The target is an IraD/Gp25-like domain-containing protein.

Target sequence: MIGMNAKTGKSLSGLAHLKQSIEDILTTPKGSRVMRRDYGCALFELVDQPYSSVLVGDITMEISQALNLWEPRFELERVIVNRIEAGKLSIEVIGKYLLNGEAVRLEGIVF

Starting nanobody, numbered sequentially: QVQLVESGGGVVQPGRSLRLSCAASGFTSSYISTGWYRQAPGKQRELVARISSHDGSTNYADSVKGRFTISRDNSKNTMYLQMNSLKPEDTAVYYCAAGTGLSGFDVALHWGQGTQVTVSS

Every structure and every effect on binding described here comes from computation rather than experiment.

## Trial 1

Ala98Asn + Leu109Ile changes the binder's CDR3. Ala98 grazes target Met61, while Leu109 rests against target Leu76 and shares a backbone hydrogen bond with Glu77. The pair is predicted to diminish binding sharply. No reliable bound structure emerges, so contacts cannot explain the loss, though asparagine is the larger chemical change and may fit poorly.

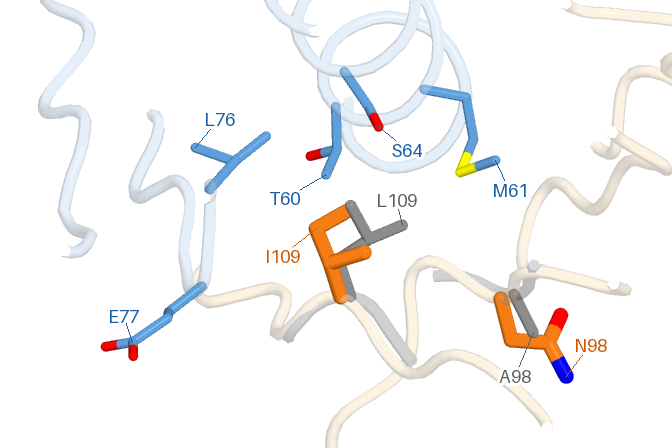
Leu109Ile and Ala98Asn near target Met61, Leu76 and Glu77, with old side chains gray, new ones orange and target residues blue. Each close-up shows one of several predicted models, with close polar atoms joined by dashes; the text follows the consensus of the predictions, so the two can differ.

## Trial 2

His54Arg + Val107Asp introduces two charges. In CDR2, His54 touches target Val54; in CDR3, Val107 contacts target Val56 and Thr60 and pairs with the backbone of Val79. Predicted binding diminishes greatly, and the binder's placement becomes uncertain. Burying aspartate in a largely nonpolar site is a plausible cost, although arginine may contribute.

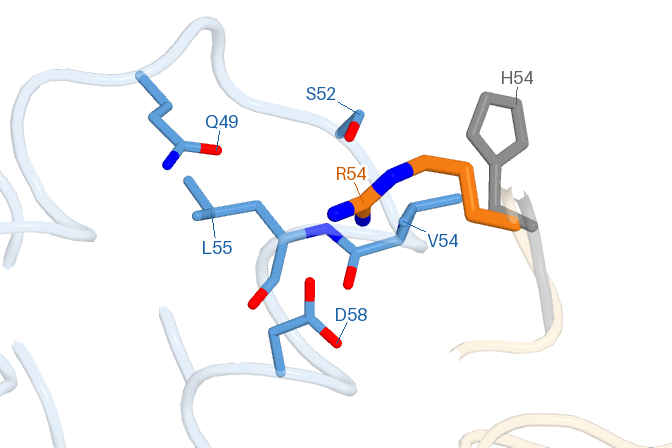
His54Arg overlaid on the earlier pose, near target Val54 and Asp58.

## Trial 3

Gly99Phe + Asp106Pro alters CDR3, where Gly99 brushes target Met61 and Asp106 forms a salt bridge with target Arg78 while touching Ile80. The variant is predicted to diminish binding severely, leaving no dependable model of the complex. Proline cannot keep the salt bridge, and a rigid ring at 99 may crowd the target helix.

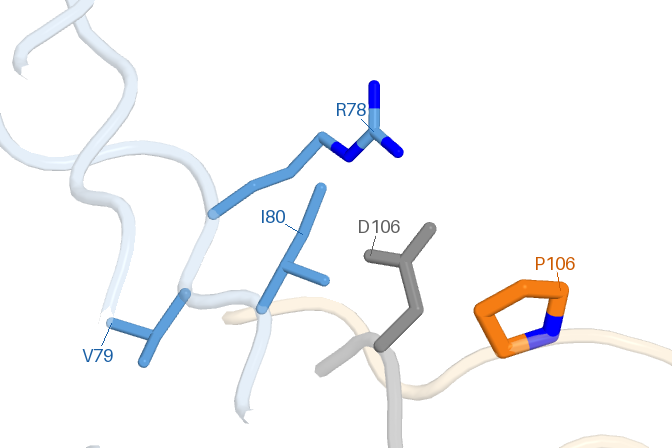
Asp106Pro placed on the earlier pose, beside target Arg78, Val79 and Ile80.

## Trial 4

His54Arg + Phe105Asp + Val107Glu replaces the side chains facing target Val54, Tyr51, Val56 and Thr60. In CDR3, Phe105 also hydrogen-bonds to target Val81, backbone to backbone. Modelled binding diminishes steeply, and the new contacts cannot be trusted. As in trial 2, an acid at 107 is suspect but is not tested alone.

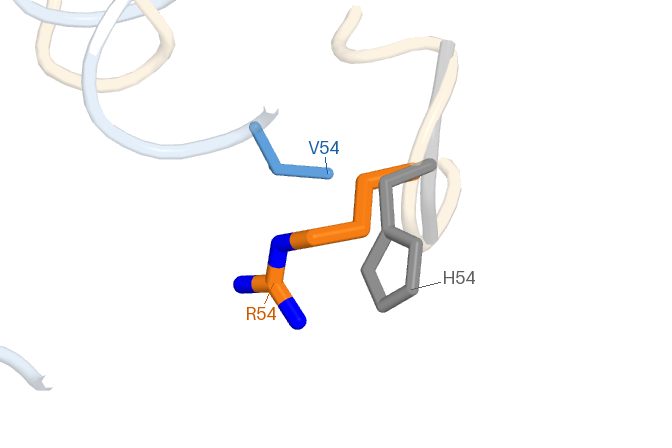
His54Arg overlaid on the earlier pose, next to target Val54.

## Trial 5

Phe105Pro + Leu109Ser changes both ends of the CDR3 stretch that pairs with the target strand, at Val81 and Glu77. This is predicted to diminish binding greatly, with no clear docking arrangement. Proline lacks a backbone NH and could disrupt the pairing, while serine offers target Leu76 little nonpolar surface.

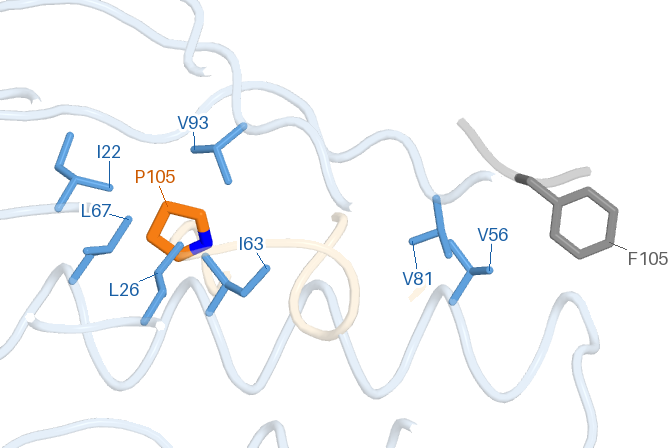
Phe105Pro on the earlier pose, with target residues including Val56 and Val81.

## Trial 6

His54Tyr + Phe105Gly is again made on the starting design, whose His54 touches target Val54 and whose Phe105 ring meets target Tyr51 and Val56. The pair is predicted to boost binding and becomes the best design so far.

Tyr54 keeps the Val54 contact. Gly105 gives up the ring's packing but retains the backbone bond to target Val81. Tyrosine may cover the valine better, or glycine may ease the loop into its pairing; the trial cannot separate these effects.

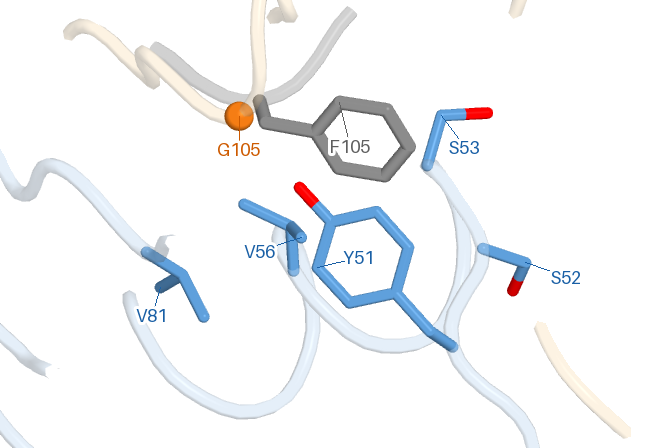
Phe105Gly beside target Tyr51, Val56 and Val81.

## Trial 7

Tyr31Ser + Tyr54Leu + Asp106Met spans all three CDRs. Tyr31 lies against target Ser53, Tyr54 against target Val54, and Asp106 against target Arg78 and Ile80. Predicted binding diminishes sharply, and the complex is too uncertain to interpret. Losing two aromatic surfaces and a salt bridge together could account for that.

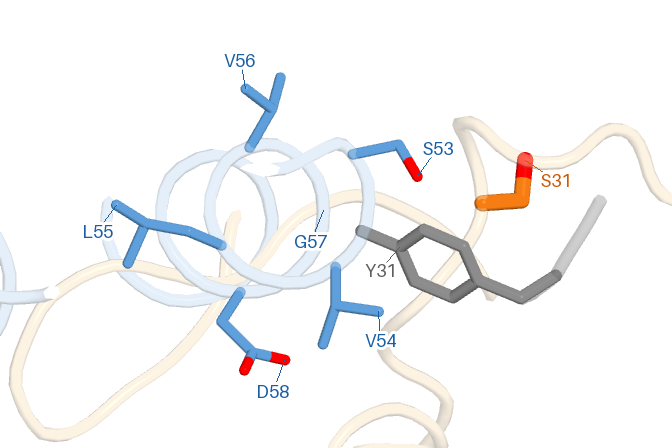
Tyr31Ser superimposed on the earlier pose, near target Ser53 and Val54.

## Trial 8

Next comes Ser52Arg + Gly99Glu + Leu109Ile. Ser52 in CDR2 has no persistent partner, Gly99 only skims target Met61, and Leu109 contacts target Leu76 and Glu77. The combination is predicted to boost binding strongly, and all three substitutions join the best design so far.

Arg52 forms a salt bridge with target Asp58. Glu99 lies against target Thr60 and Met61 and hydrogen-bonds to the Met61 backbone. Ile109 touches target Thr60 and Leu76 while keeping its backbone bond. Elsewhere, binder Leu47 gains contact with target Met61, and binder Ser33 loses target Gly57. Longer side chains at 52 and 99 probably help by reaching the helix, though no single substitution can take the credit.

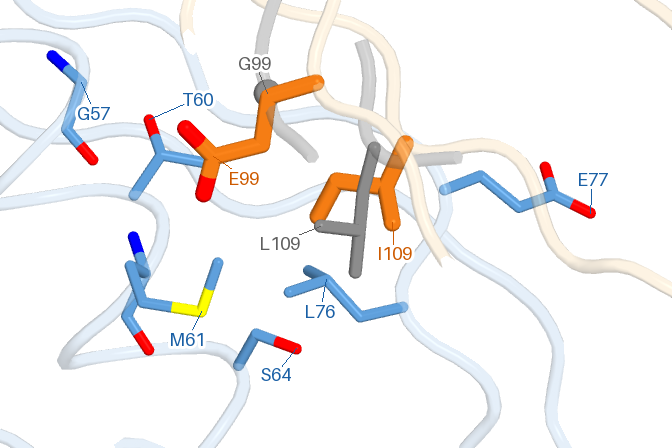
Leu109Ile and Gly99Glu with target Thr60, Met61, Leu76 and Glu77.

## Trial 9

Arg50His + Gly105Phe restores the ring at 105, where glycine bonds only to target Val81. It also replaces a CDR2 arginine that salt-bridges target Asp58, hydrogen-bonds to the Gly57 backbone and touches Met61. Computed binding diminishes greatly.

His50 keeps Met61 and hydrogen-bonds to target Glu62, but loses Asp58 and Gly57. Phe105 contacts target Tyr51, Ser52, Ser53 and Val56, and binder Val107 regains Val56. The added packing apparently cannot replace arginine's reach and charge, and the ring may carry its own cost.

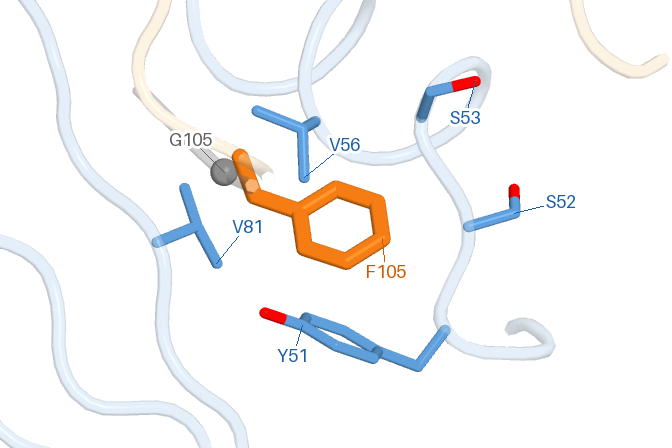
Gly105Phe among target Tyr51, Ser52, Ser53, Val56 and Val81.

## Trial 10

Arg50Ser + Leu102Glu shortens that same partner of target Asp58 and puts an acid where CDR3's Leu102 leans on target Arg78. The pair is predicted to diminish binding substantially.

Ser50 hydrogen-bonds to target Gln65 instead, and Glu102 finds no lasting contact despite its complementary charge. Binder Ser33 gains a hydrogen bond to target Asp58, as do binder Gln44 and Arg45 to target Asn68. However, framework Tyr37, Gln44 and Leu47 lose their respective links to target Ser64, Leu69 and Met61, suggesting a less favorable seating on the helix.

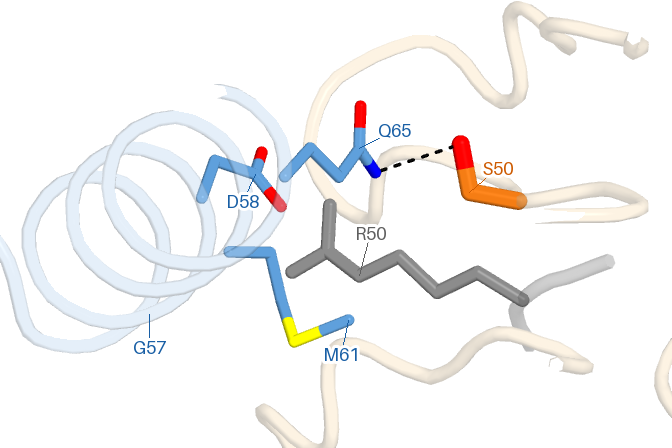
Arg50Ser with target Gly57, Asp58, Met61 and Gln65.

## Trial 11

Ser33Phe + Arg50Trp + Glu99Asp changes three residues around target Met61, which CDR1's Ser33 touches only lightly. Predicted binding diminishes severely, without a credible bound arrangement. Two large rings may overcrowd this patch, while Arg50's salt bridge disappears and aspartate may fall short of Glu99's contacts.

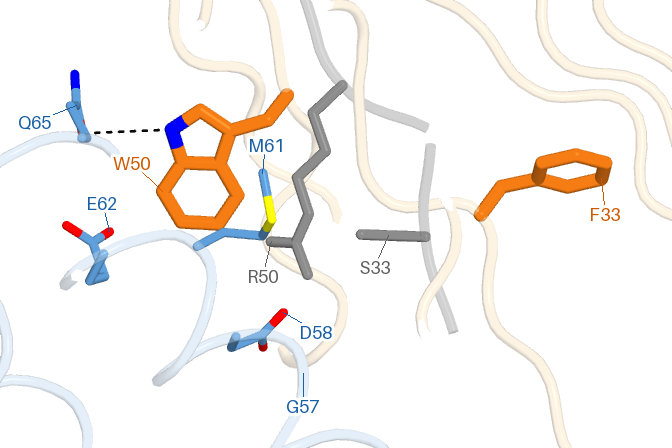
Arg50Trp and Ser33Phe near target Asp58, Met61 and Glu62.

## Trial 12

Tyr54Phe + Gly105Phe removes the hydroxyl from the ring on target Val54 and adds a side chain to the glycine paired with target Val81. This is predicted to diminish binding, though less drastically than the preceding trial.

Phe54 still touches Val54, and Phe105 keeps the backbone bond while reaching target Tyr51. These contacts do not explain the loss. Together with trial 6, the result suggests a preference for Tyr54, Gly105 or both.

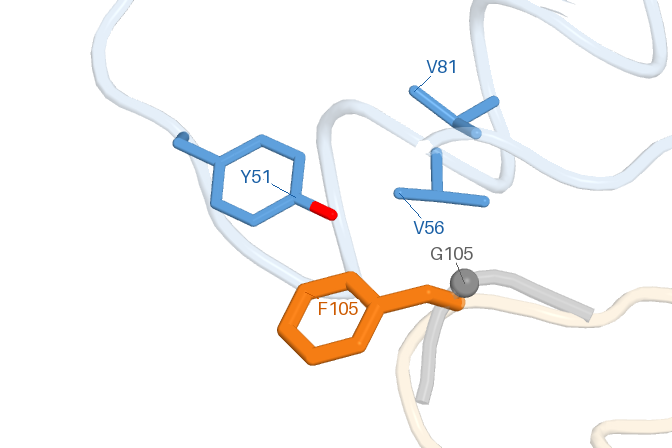
Gly105Phe alongside target Tyr51, Val56 and Val81.

## Trial 13

Glu99Leu + Gly105Pro + Val107Asp affects Glu99's contacts with target Thr60 and Met61, plus the residues paired with target Val81 and Val79. Modelled binding diminishes greatly, and the binder cannot be placed reliably. A lost hydrogen bond, a constrained backbone and a buried charge are all possible causes.

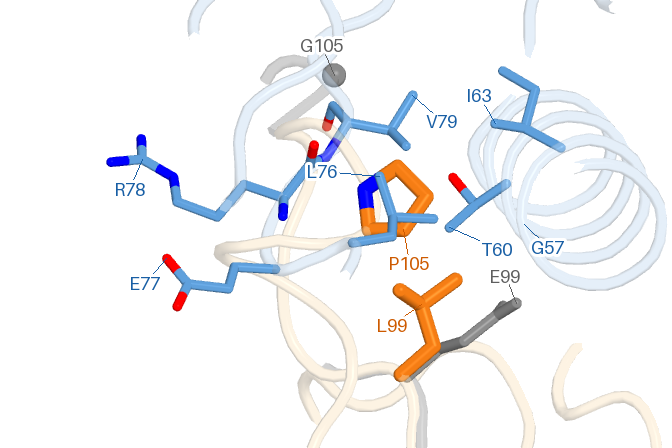
Gly105Pro and Glu99Leu on the earlier pose, with target residues including Thr60 and Val79.

## Trial 14

Glu99Leu + Gly105Asp removes the acid facing target Met61 and adds one at the position paired with target Val81. The substitutions are predicted to diminish binding sharply, leaving the geometry unresolved. Leucine cannot reproduce glutamate's hydrogen bond, and aspartate may suit the mostly nonpolar surroundings of 105 poorly.

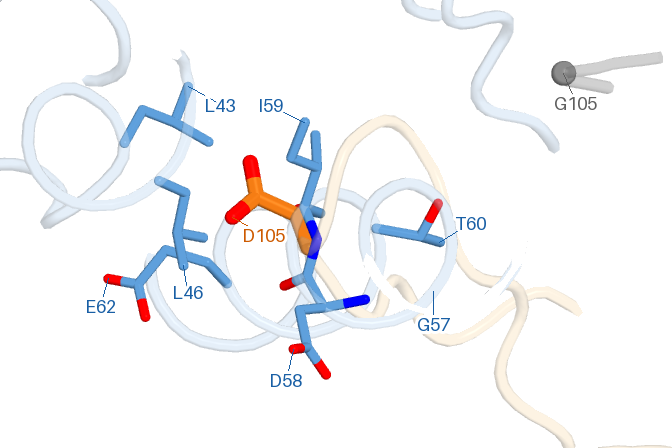
Gly105Asp overlaid on the earlier pose, with target residues including Asp58, Ile59 and Thr60.

## Trial 15

Glu99Arg + Asp106Tyr replaces two CDR3 acids, one against target Thr60 and Met61, the other bridging to target Arg78. Predicted binding diminishes by a wide margin, with no trustworthy structure to inspect. The charge reversal, the missing salt bridge or both may be responsible.

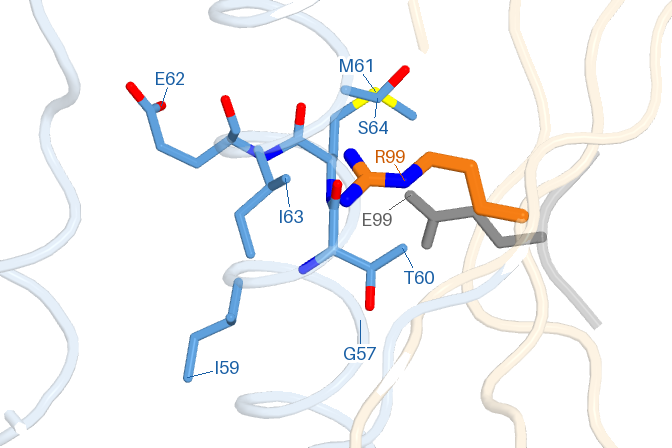
Glu99Arg placed on the earlier pose, near target Thr60, Met61 and Ser64.

## Trial 16

Arg50Leu + Val107Glu + Ala108Asp changes Arg50 at target Asp58, Val107 at target Thr60, and Ala108, which just reaches target Glu77 and Arg78. The set is predicted to diminish binding greatly, and no convincing complex results. Leucine forfeits arginine's polar bonds, and two new acids near target Glu77 may destabilize the strand pairing.

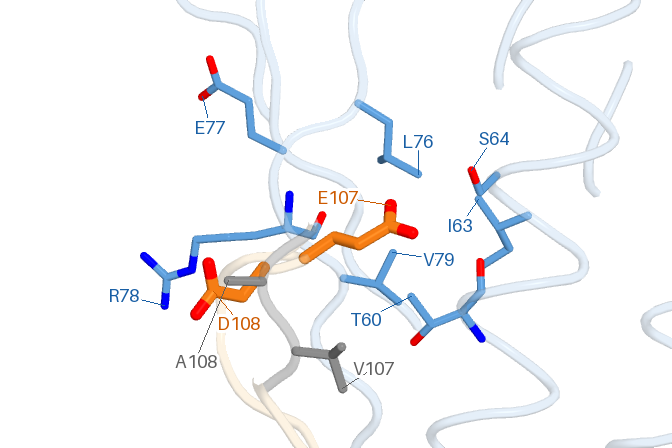
Val107Glu and Ala108Asp on the earlier pose, beside target Thr60, Glu77 and Arg78.

## What the predictions favor

The best design overall comes from trial 8 and carries Ser52Arg + His54Tyr + Gly99Glu + Phe105Gly + Leu109Ile. Its predicted binding is far better than the start's, with moderate confidence in the modelled interface.

Final sequence: QVQLVESGGGVVQPGRSLRLSCAASGFTSSYISTGWYRQAPGKQRELVARIRSYDGSTNYADSVKGRFTISRDNSKNTMYLQMNSLKPEDTAVYYCAAETGLSGGDVAIHWGQGTQVTVSS

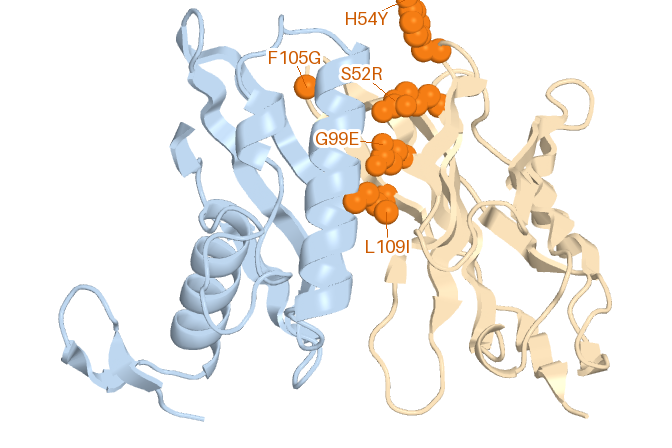
The final complex, with the target pale blue, the binder pale orange and side chains that differ from the start as orange spheres.

The predictions favor a binder that holds both a strand and a helix of the target. Along the strand, binder Gly105, Val107 and Ile109 make backbone hydrogen bonds to target Val81, Val79 and Glu77. This arrangement appears to suit glycine at 105 and aliphatic side chains at 107 and 109, with an acid at 106 and a nonpolar residue at 102 meeting target Arg78.

Along the helix, the favored binder residues are arginines at 50 and 52 for target Asp58, tyrosine at 54 for target Val54, and glutamate at 99 for target Thr60 and Met61. Framework Tyr37, Gln44, Arg45, Leu47 and Trp111 extend the interface across the target from Met61 to Pro72.

The predictions argue against replacing binder Arg50, Glu99 or Asp106, putting acids at 107, or introducing proline into the pairing segment. Extra packing from phenylalanine at 105 brings no evident benefit. Because every trial combines substitutions, these preferences remain inferences about individual positions.